# Tuning an antibody against the bacterial UPF0102 protein ENI55_00915

The starting design is an antibody Fv that sits against a helix and a neighbouring strand of its target, the bacterial UPF0102 protein ENI55_00915. Structures and effects on binding alike come from computation, not experiment.

Target: MRFGRRAELLAALSLMLKGYRILRRRFKTSTGEIDLIARRGRLLIAVEVKARQTLGQAAEAVTPGQRARIVRALEVFIAARPDCARMDIRFDVMAVRPRCWPVHLKDAWRPDA

Starting design: VH: QVQLQESGPGLVKPSETLSLTCTVSGFSLSDYDAHWVRQAPGKGLEWLGVIRSDGKTDYNTPFTSRLTISVDTSKNQFSLKLSSVTAADTAVYYCAREWIFYFDHWGQGTLVTVSS VL: EIVLTQSPDFQSVTPKEKVTITCRASQSVRVRLHWYQQKPDQSPKLLIKHAKLLESGIPSRFSGSGSGTDFTLTINSLEAEDAATYYCQQSSSYPWTFGQGTKLEIK

In silico complex, binder last:
């Protein structure tokens, strides 16, 4: 199994152990892609997973252009799911290195930044 | 309404190839890993192998020379071929969908009898 | 290959009793251990994922615990509909493996 795929699956498992339900992996649209979409209660998160990077590197790797693509992709996801329309939204980053448990940066960026 | 449905011949002669198809609906095989599991009558569950959403496969050790799992994403189908079958291959064959390292949905299963 | 050994192989139980089924792995699977229920002539049904996480739609009388090599499925206050065979399954490494099964019958 390639490490990037393993990193994404380990990040998903880490979220599940924190009480999140994973709604989608690798959600792709014509305008963007989201690595993981998850919920916990009324909170909906879009998570970018960065393999072989520290948390600092992973946070810097999410460029303003990529942020815009993630927001558009999440809007598409929400439009198809009425149960998500009233949820609180958060954008997170997770960094996964070999032999390390995933590290989670909550609220890593906001759309109007 | 995620569904998986096995289909194929229920009777196969010894030495021939067992061929099964799993047709899925409610999800895309480009998004999920898909597995084959079997259960001999009165026995436990035995994992056969996986085809992952990236097209890679892994097979249980006893089957590496006889088993092929393949996918047709455009038809939302994946298949199993098991060559050189014997009576020991008589079992109910299940297809199953994997989500985050576990099986969240299973087909209803199909009995395949190897008889001479 | 990781061998999963369940105990007991068979148990006849009275409704409303607490039932405990164990699964022991030959080497650590950390939390990648899952529990399935199978009724006669039916496909397996997921109960517990990742050792202790209850699947949506499964009654709260089912619970799981453990990590590493020793795992437990518990049914608090057994119901008649819980008569079935129960399997543990590991996904820590290929080949993925199942326990031999534990059959529960109602007296």
């Amino acid at each position: 199994m390639r490490f990037g795929r393993r990193a994404e699956l380990l990040a998903a498992l880490s979220l599940m152990l924190k009480g999140y339900r994973i709604l989608r992996r690798r959600f792709k649209t014509s305008t963007g892609e989201i690595d993981l979409i998850a919920r916990r209660g009324r909170l909906l998160i879009a998570v970018e997973v960065k393999a072989r990077q520290t948390l600092g590197q992973a946070a810097e790797a999410v460029t303003p252009g990529q942020r815009a693509r993630i927001v558009r992709a999440l809007e598409v996801f929400i439009a198809a799911r009425p149960d998500c329309a009233r949820m609180d939204i958060r954008f997170d980053v997770m960094a996964v290195r070999p032999r390390c448990w995933p590290v989670h940066l909550k609220d890593a960026w906001r759309p109007d930044a | 309404q995620v569904q998986l449905q096995e289909s194929g011949p229920g009777l196969v002669k010894p030495s021939e190839t067992l061929s099964l198809t799993c047709t899925v609906s409610g999800f895309s095989l480009s998004d999920y890993d898909a597995h084959w599991v079997r259960q001999a009558p009165g026995k436990g569950l035995e994992w056969l192998g996986v085809i992952r959403s990236d097209g890679k496969t892994d097979y249980n050790t006893p089957f590496t020379s006889r088993l092929t799992i393949s996918v047709d994403t455009s038809k939302n189908q994946f298949s199993l071929k098991l060559s050189s079958v014997t009576a020991a291959d008589t079992a109910v064959y299940y297809c199953a969908r994997e989500w985050i390292f576990y099986f969240d949905h299973w087909g209803q299963g199909t009995l395949v009898t190897v008889s001479s | 290959e990781i061998v999963l050994t369940q105990s007991p192989d068979f148990q006849s139980v009275t409704p409303k009793e607490k039932v405990t089924i164990t699964c022991r792995a030959s080497q650590s699977v950390r939390v990648r251990l899952h529990w399935y229920q199978q009724k006669p002539d039916q496909s397996p049904k997921l109960l517990i994922k990742h050792a202790k996480l209850l699947e949506s739609g499964i009654p709260s009388r089912f619970s799981g615990s453990g990590s590493g090599t020793d795992f437990t499925l518990t049914i608090n206050s057994l119901e008649a509909e819980d008569a079935a065979t129960y399997y543990c399954q590991q996904s820590s490494s290929y080949p993925w493996t199942f326990g031999q099964g534990t059959k529960l019958e109602i007296k």

Binder residues are marked HC (heavy chain) or LC (light chain) and numbered sequentially along each chain. Unmarked residues are the target's.

HC Trp99, Ile100, Phe101 and Tyr102, in CDR-H3, cover a largely hydrophobic patch that includes target Leu9, Leu13, Met16 and Ile22. CDR-L2 joins them around Met16. Nearby, HC Asp31 and HC Asp33 form salt bridges with target Arg24 and Arg5, respectively.

## The hydrophobic patch and its edges

Problem 1: HC Y102W enlarges a ring resting on target Met16, and LC H50F replaces a histidine against Leu13 and Met16. Would they compromise the binder's hold?

Solution: Yes, the predicted hold is far weaker, and no reliable pose emerges. Larger rings may crowd Met16, though either mutation could be responsible.

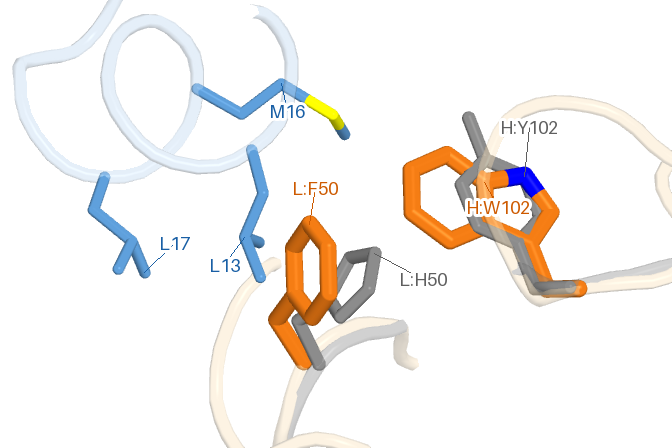
LC H50F and HC Y102W are overlaid on the earlier pose near target Leu13, Met16 and Leu17, with old side chains gray, new ones orange and target residues blue. Each close-up shows one of several predicted models, with close polar atoms joined by dashes; a bond that most other predictions lack is treated as absent in the text.

Problem 2: HC S53Q and LC Y94G replace residues that graze target Arg5 and Met1, respectively. Is binding better or worse?

Solution: Worse; predicted binding drops, and the binder's placement is uncertain. Such light contacts do not explain the loss.

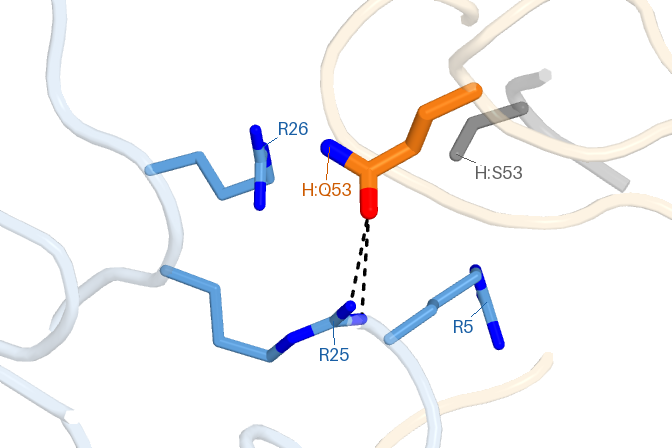
HC S53Q is shown with target Arg5, Arg25 and Arg26.

Problem 3: HC Y102F removes the hydroxyl from the ring on target Met16. Is affinity enhanced?

Solution: No, computed affinity is greatly diminished, with no dependable pose. The hydroxyl seems to matter, although packing on Met16 does not reveal why.

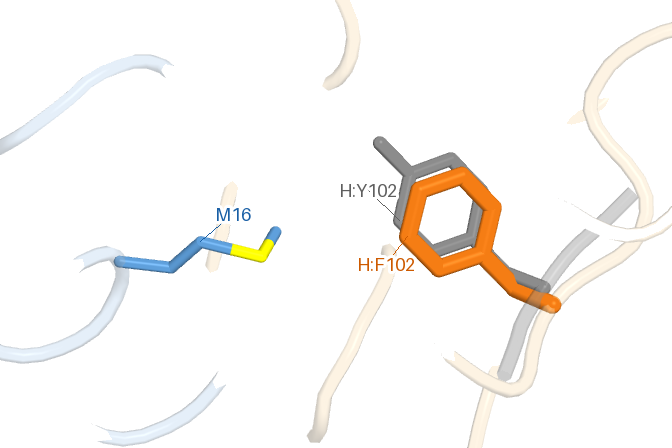
HC Y102F is shown beside target Met16.

Problem 4: LC H50V changes a contact with target Leu13 and Met16, and LC L53F one with Met16 and Leu17. Would the hold suffer?

Solution: Yes, severely, in a prediction that cannot place the binder reliably. Shrinking one side chain while enlarging the other may spoil the fit around Met16.

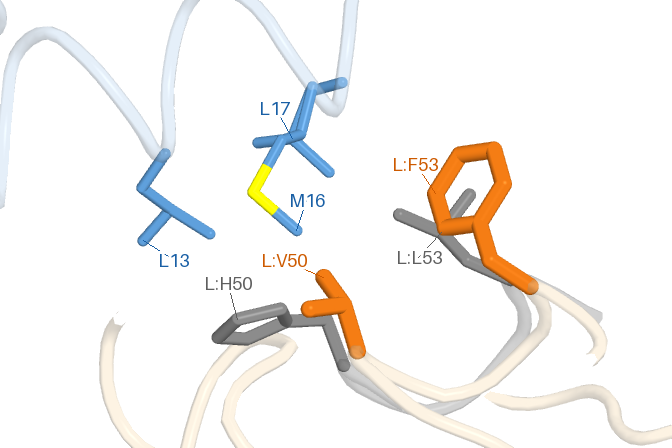
LC H50V and LC L53F appear with target Leu13, Met16 and Leu17.

Problem 5: HC W99L replaces the ring lying on target Ile22 and Arg25, and HC K56T a lysine with no lasting contact. Does binding rise or fall?

Solution: Modelled binding falls steeply, leaving the pose unresolved. Leucine probably cannot cover the strand as the broad indole does.

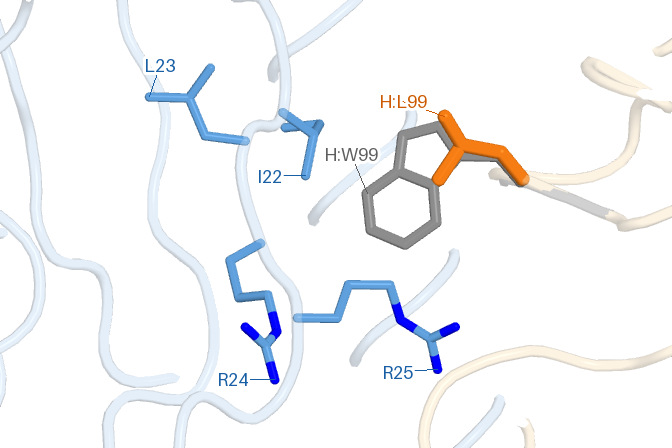
HC W99L is overlaid on the earlier pose beside target Ile22 through Arg25.

Problem 6: HC Y102W, at the contact with target Met16, comes with LC R30H, at a position lacking a steady partner. Does affinity increase?

Solution: No, predicted affinity is far lower, with no clear pose. The mutation shared with round 1 makes the tryptophan the likelier cause.

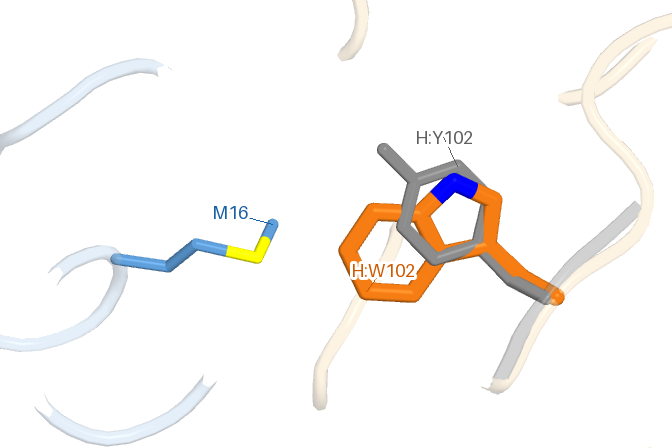
HC Y102W is overlaid on the earlier pose at target Met16.

Problem 7: HC F101Y adds a hydroxyl to the ring on target Leu9, and HC S53N replaces the serine brushing Arg5. Would they loosen the hold?

Solution: Yes, the modelled hold loosens greatly, and the placement is doubtful. This round alone cannot separate their effects.

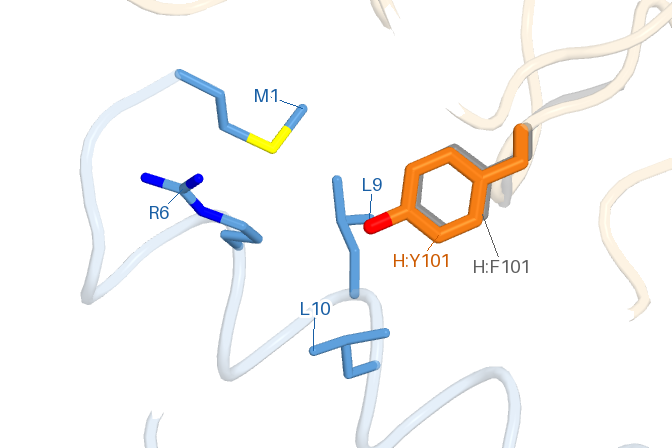
HC F101Y appears with target Met1, Arg6, Leu9 and Leu10.

Problem 8: HC W99L removes the indole from target Ile22 and Arg25, while HC I100M changes a residue against Ala12, Leu13, Met16 and Arg25. Is binding better or worse?

Solution: Far worse, by prediction, with no trustworthy pose. Flexible methionine may fit less snugly than branched isoleucine, but losing the indole could be enough.

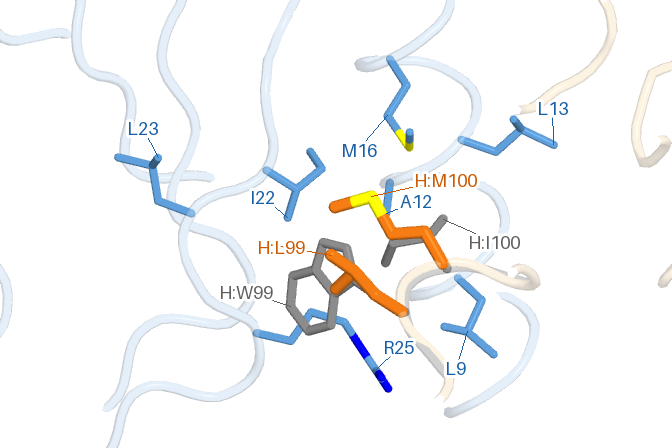
HC W99L and HC I100M are overlaid on the earlier pose near target Leu13, Met16, Ile22 and Arg25.

Problem 9: HC S53G removes the side chain that grazes target Arg5. Is affinity enhanced?

Solution: No, expected affinity drops sharply, and the pose is uncertain. So slight a contact hardly explains this; glycine may make CDR-H2 too flexible.

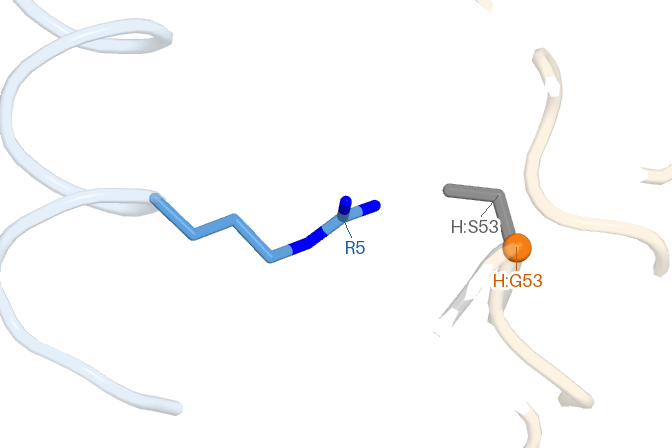
HC S53G is overlaid on the earlier pose near target Arg5.

Problem 10: HC W99L, at the contact with target Ile22 and Arg25, accompanies LC S56T, where serine has no regular partner. Would they compromise the hold?

Solution: Yes, the computed hold is much weaker, without a settled pose. Three large losses now share HC W99L, suggesting that the indole matters.

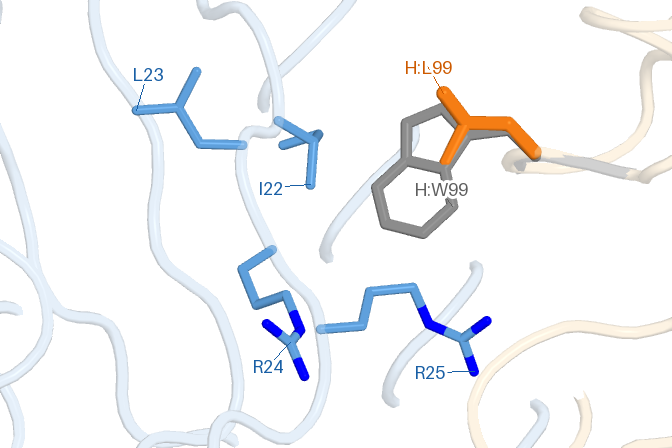
HC W99L is laid onto the earlier pose with target Ile22, Leu23, Arg24 and Arg25.

Problem 11: HC F101Y alone changes the ring on target Leu9. Does binding improve or drop?

Solution: Predicted binding drops steeply, with no reliable placement, so this mutation could account for round 7. Burying a hydroxyl among leucines is probably costly. The starting design remains the current lead.

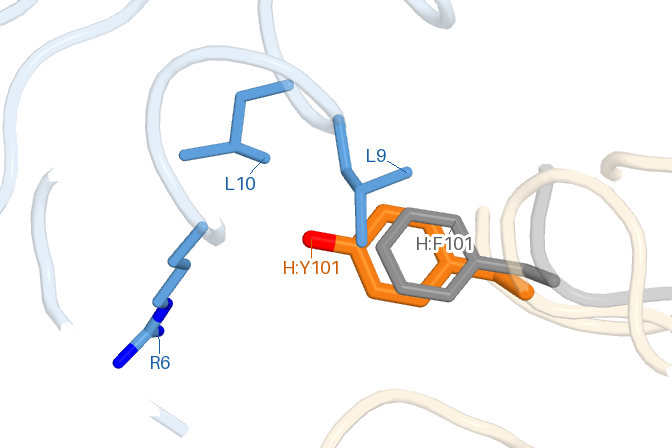
HC F101Y is shown with target Arg6, Leu9 and Leu10.

## The arginine rim and the adjoining patch

Problem 12: HC S53D replaces the serine grazing target Arg5, and HC F103L a ring with no sustained target contact. Is affinity enhanced?

Solution: Yes, predicted affinity rises, and both mutations enter the current lead. HC Asp53 forms salt bridges with target Arg5, Arg25 and Arg26. Complementing this positive cluster probably explains the gain, although neither mutation is tested alone.

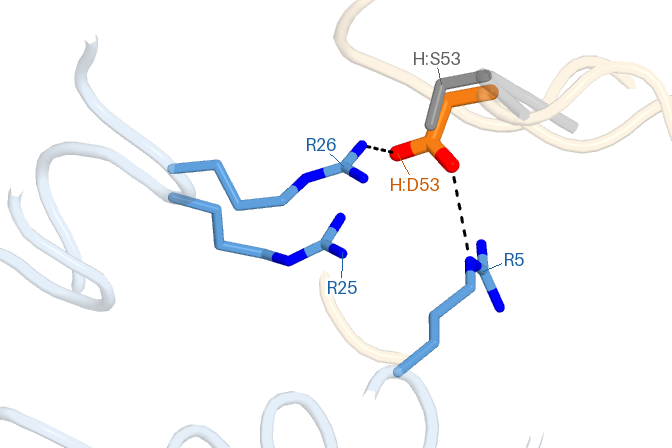
HC S53D appears with target Arg5, Arg25 and Arg26.

Problem 13: HC R52Q neutralises an arginine pressed against target Arg5, and HC W99Y shrinks the ring now on Ile22, Arg24 and Arg25. Would the hold suffer?

Solution: Yes, the expected hold is far weaker, and no convincing pose appears. Even another aromatic may be unable to replace tryptophan, though the glutamine could contribute.

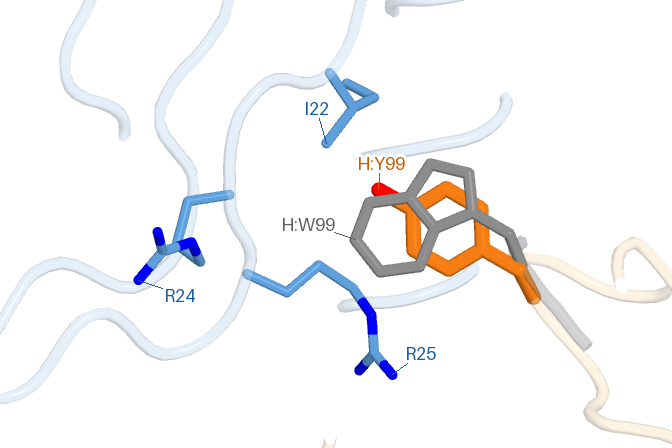
HC W99Y appears with target Ile22, Arg24 and Arg25.

Problem 14: LC H50G removes the ring against target Leu13 and Met16, and LC L53I reshapes another Met16 contact. Is binding better or worse?

Solution: Worse; modelled binding drops and the pose changes. LC Gly50 makes no lasting contact, while LC Ile53 meets target Ala113. The original pair probably helps seat the light chain on the helix.

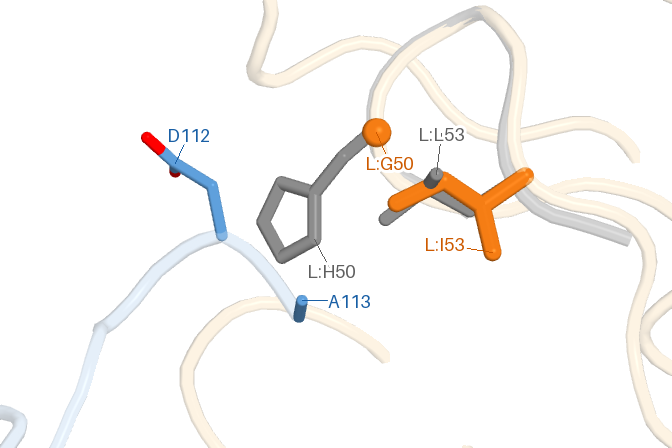
LC H50G and LC L53I appear near target Asp112 and Ala113, with the old binder laid onto the new pose.

Problem 15: HC R52N replaces the like charge beside target Arg5, and HC D53N neutralises the partner of Arg5, Arg25 and Arg26. Does affinity exceed the current lead's?

Solution: No, computed affinity is comparable, and neither mutation is kept. HC Asn52 rests against Arg5, and HC Asn53 hydrogen-bonds to it. Reduced repulsion may offset the lost salt bridges.

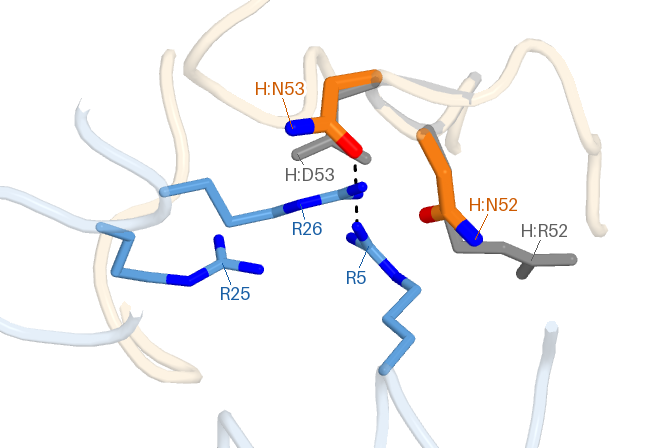
HC R52N and HC D53N are shown with target Arg5, Arg25 and Arg26.

Problem 16: HC D31E lengthens the acid paired with target Arg24, and LC R30E reverses a charge now brushing target Trp101. Would they compromise the hold?

Solution: Unlikely; the predicted hold tightens, and both join the current lead. HC Glu31 keeps the salt bridge, while LC Glu30 has no steady partner. The contacts leave the gain unexplained, though a more negative binder may suit this arginine-rich target.

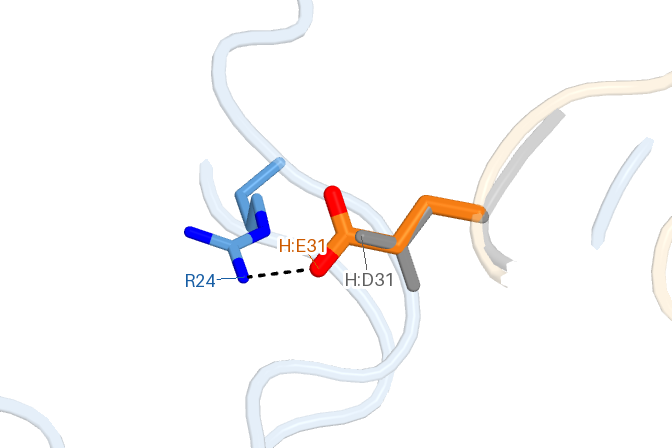
HC D31E is shown beside target Arg24.

Problem 17: HC F101A removes the ring now covering target Leu9, Leu10 and Leu13, and LC V31T makes a Leu13 contact more polar. Does binding rise or fall?

Solution: Computed binding falls sharply, with the pose in doubt. Both mutations remove nonpolar surface that the leucines probably need.

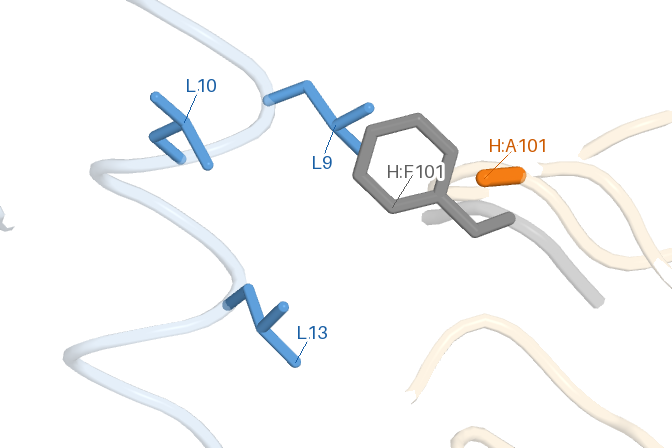
HC F101A appears with target Leu9, Leu10 and Leu13.

Problem 18: HC R52Y replaces the arginine lying against target Arg5. Is affinity enhanced over the current lead?

Solution: Yes, predicted affinity is enhanced, and the mutation is kept. HC Tyr52 still lies against Arg5, probably preserving the packing without the repulsion. Elsewhere, LC Tyr94 settles onto target Met1, while HC Asp53 loses its bridge to Arg25.

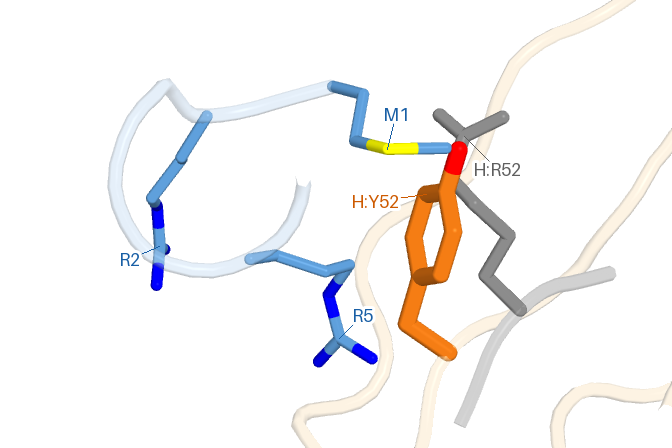
HC R52Y is shown with target Met1, Arg2 and Arg5.

## The whole interface

The best design carries HC D31E, R52Y, S53D and F103L, plus LC R30E. It is predicted to bind far better than the start, with moderate confidence in its modelled interface.

Final design: VH: QVQLQESGPGLVKPSETLSLTCTVSGFSLSEYDAHWVRQAPGKGLEWLGVIYDDGKTDYNTPFTSRLTISVDTSKNQFSLKLSSVTAADTAVYYCAREWIFYLDHWGQGTLVTVSS VL: EIVLTQSPDFQSVTPKEKVTITCRASQSVEVRLHWYQQKPDQSPKLLIKHAKLLESGIPSRFSGSGSGTDFTLTINSLEAEDAATYYCQQSSSYPWTFGQGTKLEIK

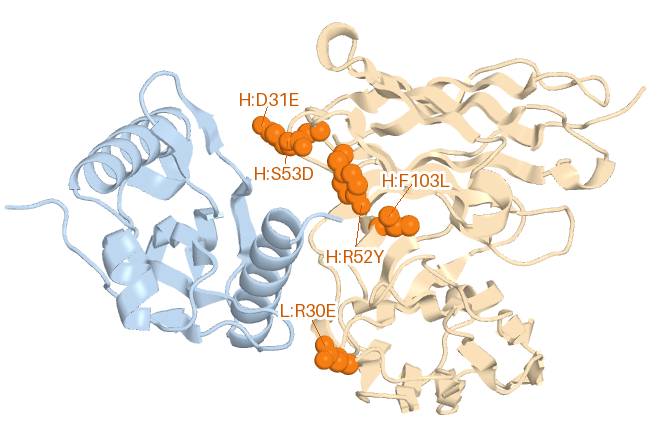
The final complex shows the target in pale blue and the binder in pale orange, with side chains that differ from the start as orange spheres.

On the hydrophobic patch, the predictions favor keeping the original fit: HC Trp99's broad ring on the strand, branched HC Ile100 between strand and helix, and nonpolar HC Phe101 on the leucines. Around target Met16, they favor HC Tyr102 with its hydroxyl, LC His50 and LC Leu53. Of these positions, only HC 101 and 102 are tested singly.

At the rim, they favor acids facing arginines: HC Glu31 with target Arg24, HC Asp33 and HC Asp53 with Arg5, and HC Asp54 with Arg2, although HC 33 and 54 are never varied. A neutral ring at HC 52 suits Arg5. The choices to avoid are a positive charge there, glycine at HC 53, and changes to the size or polarity of the contacting CDR-H3 rings, even by one hydroxyl.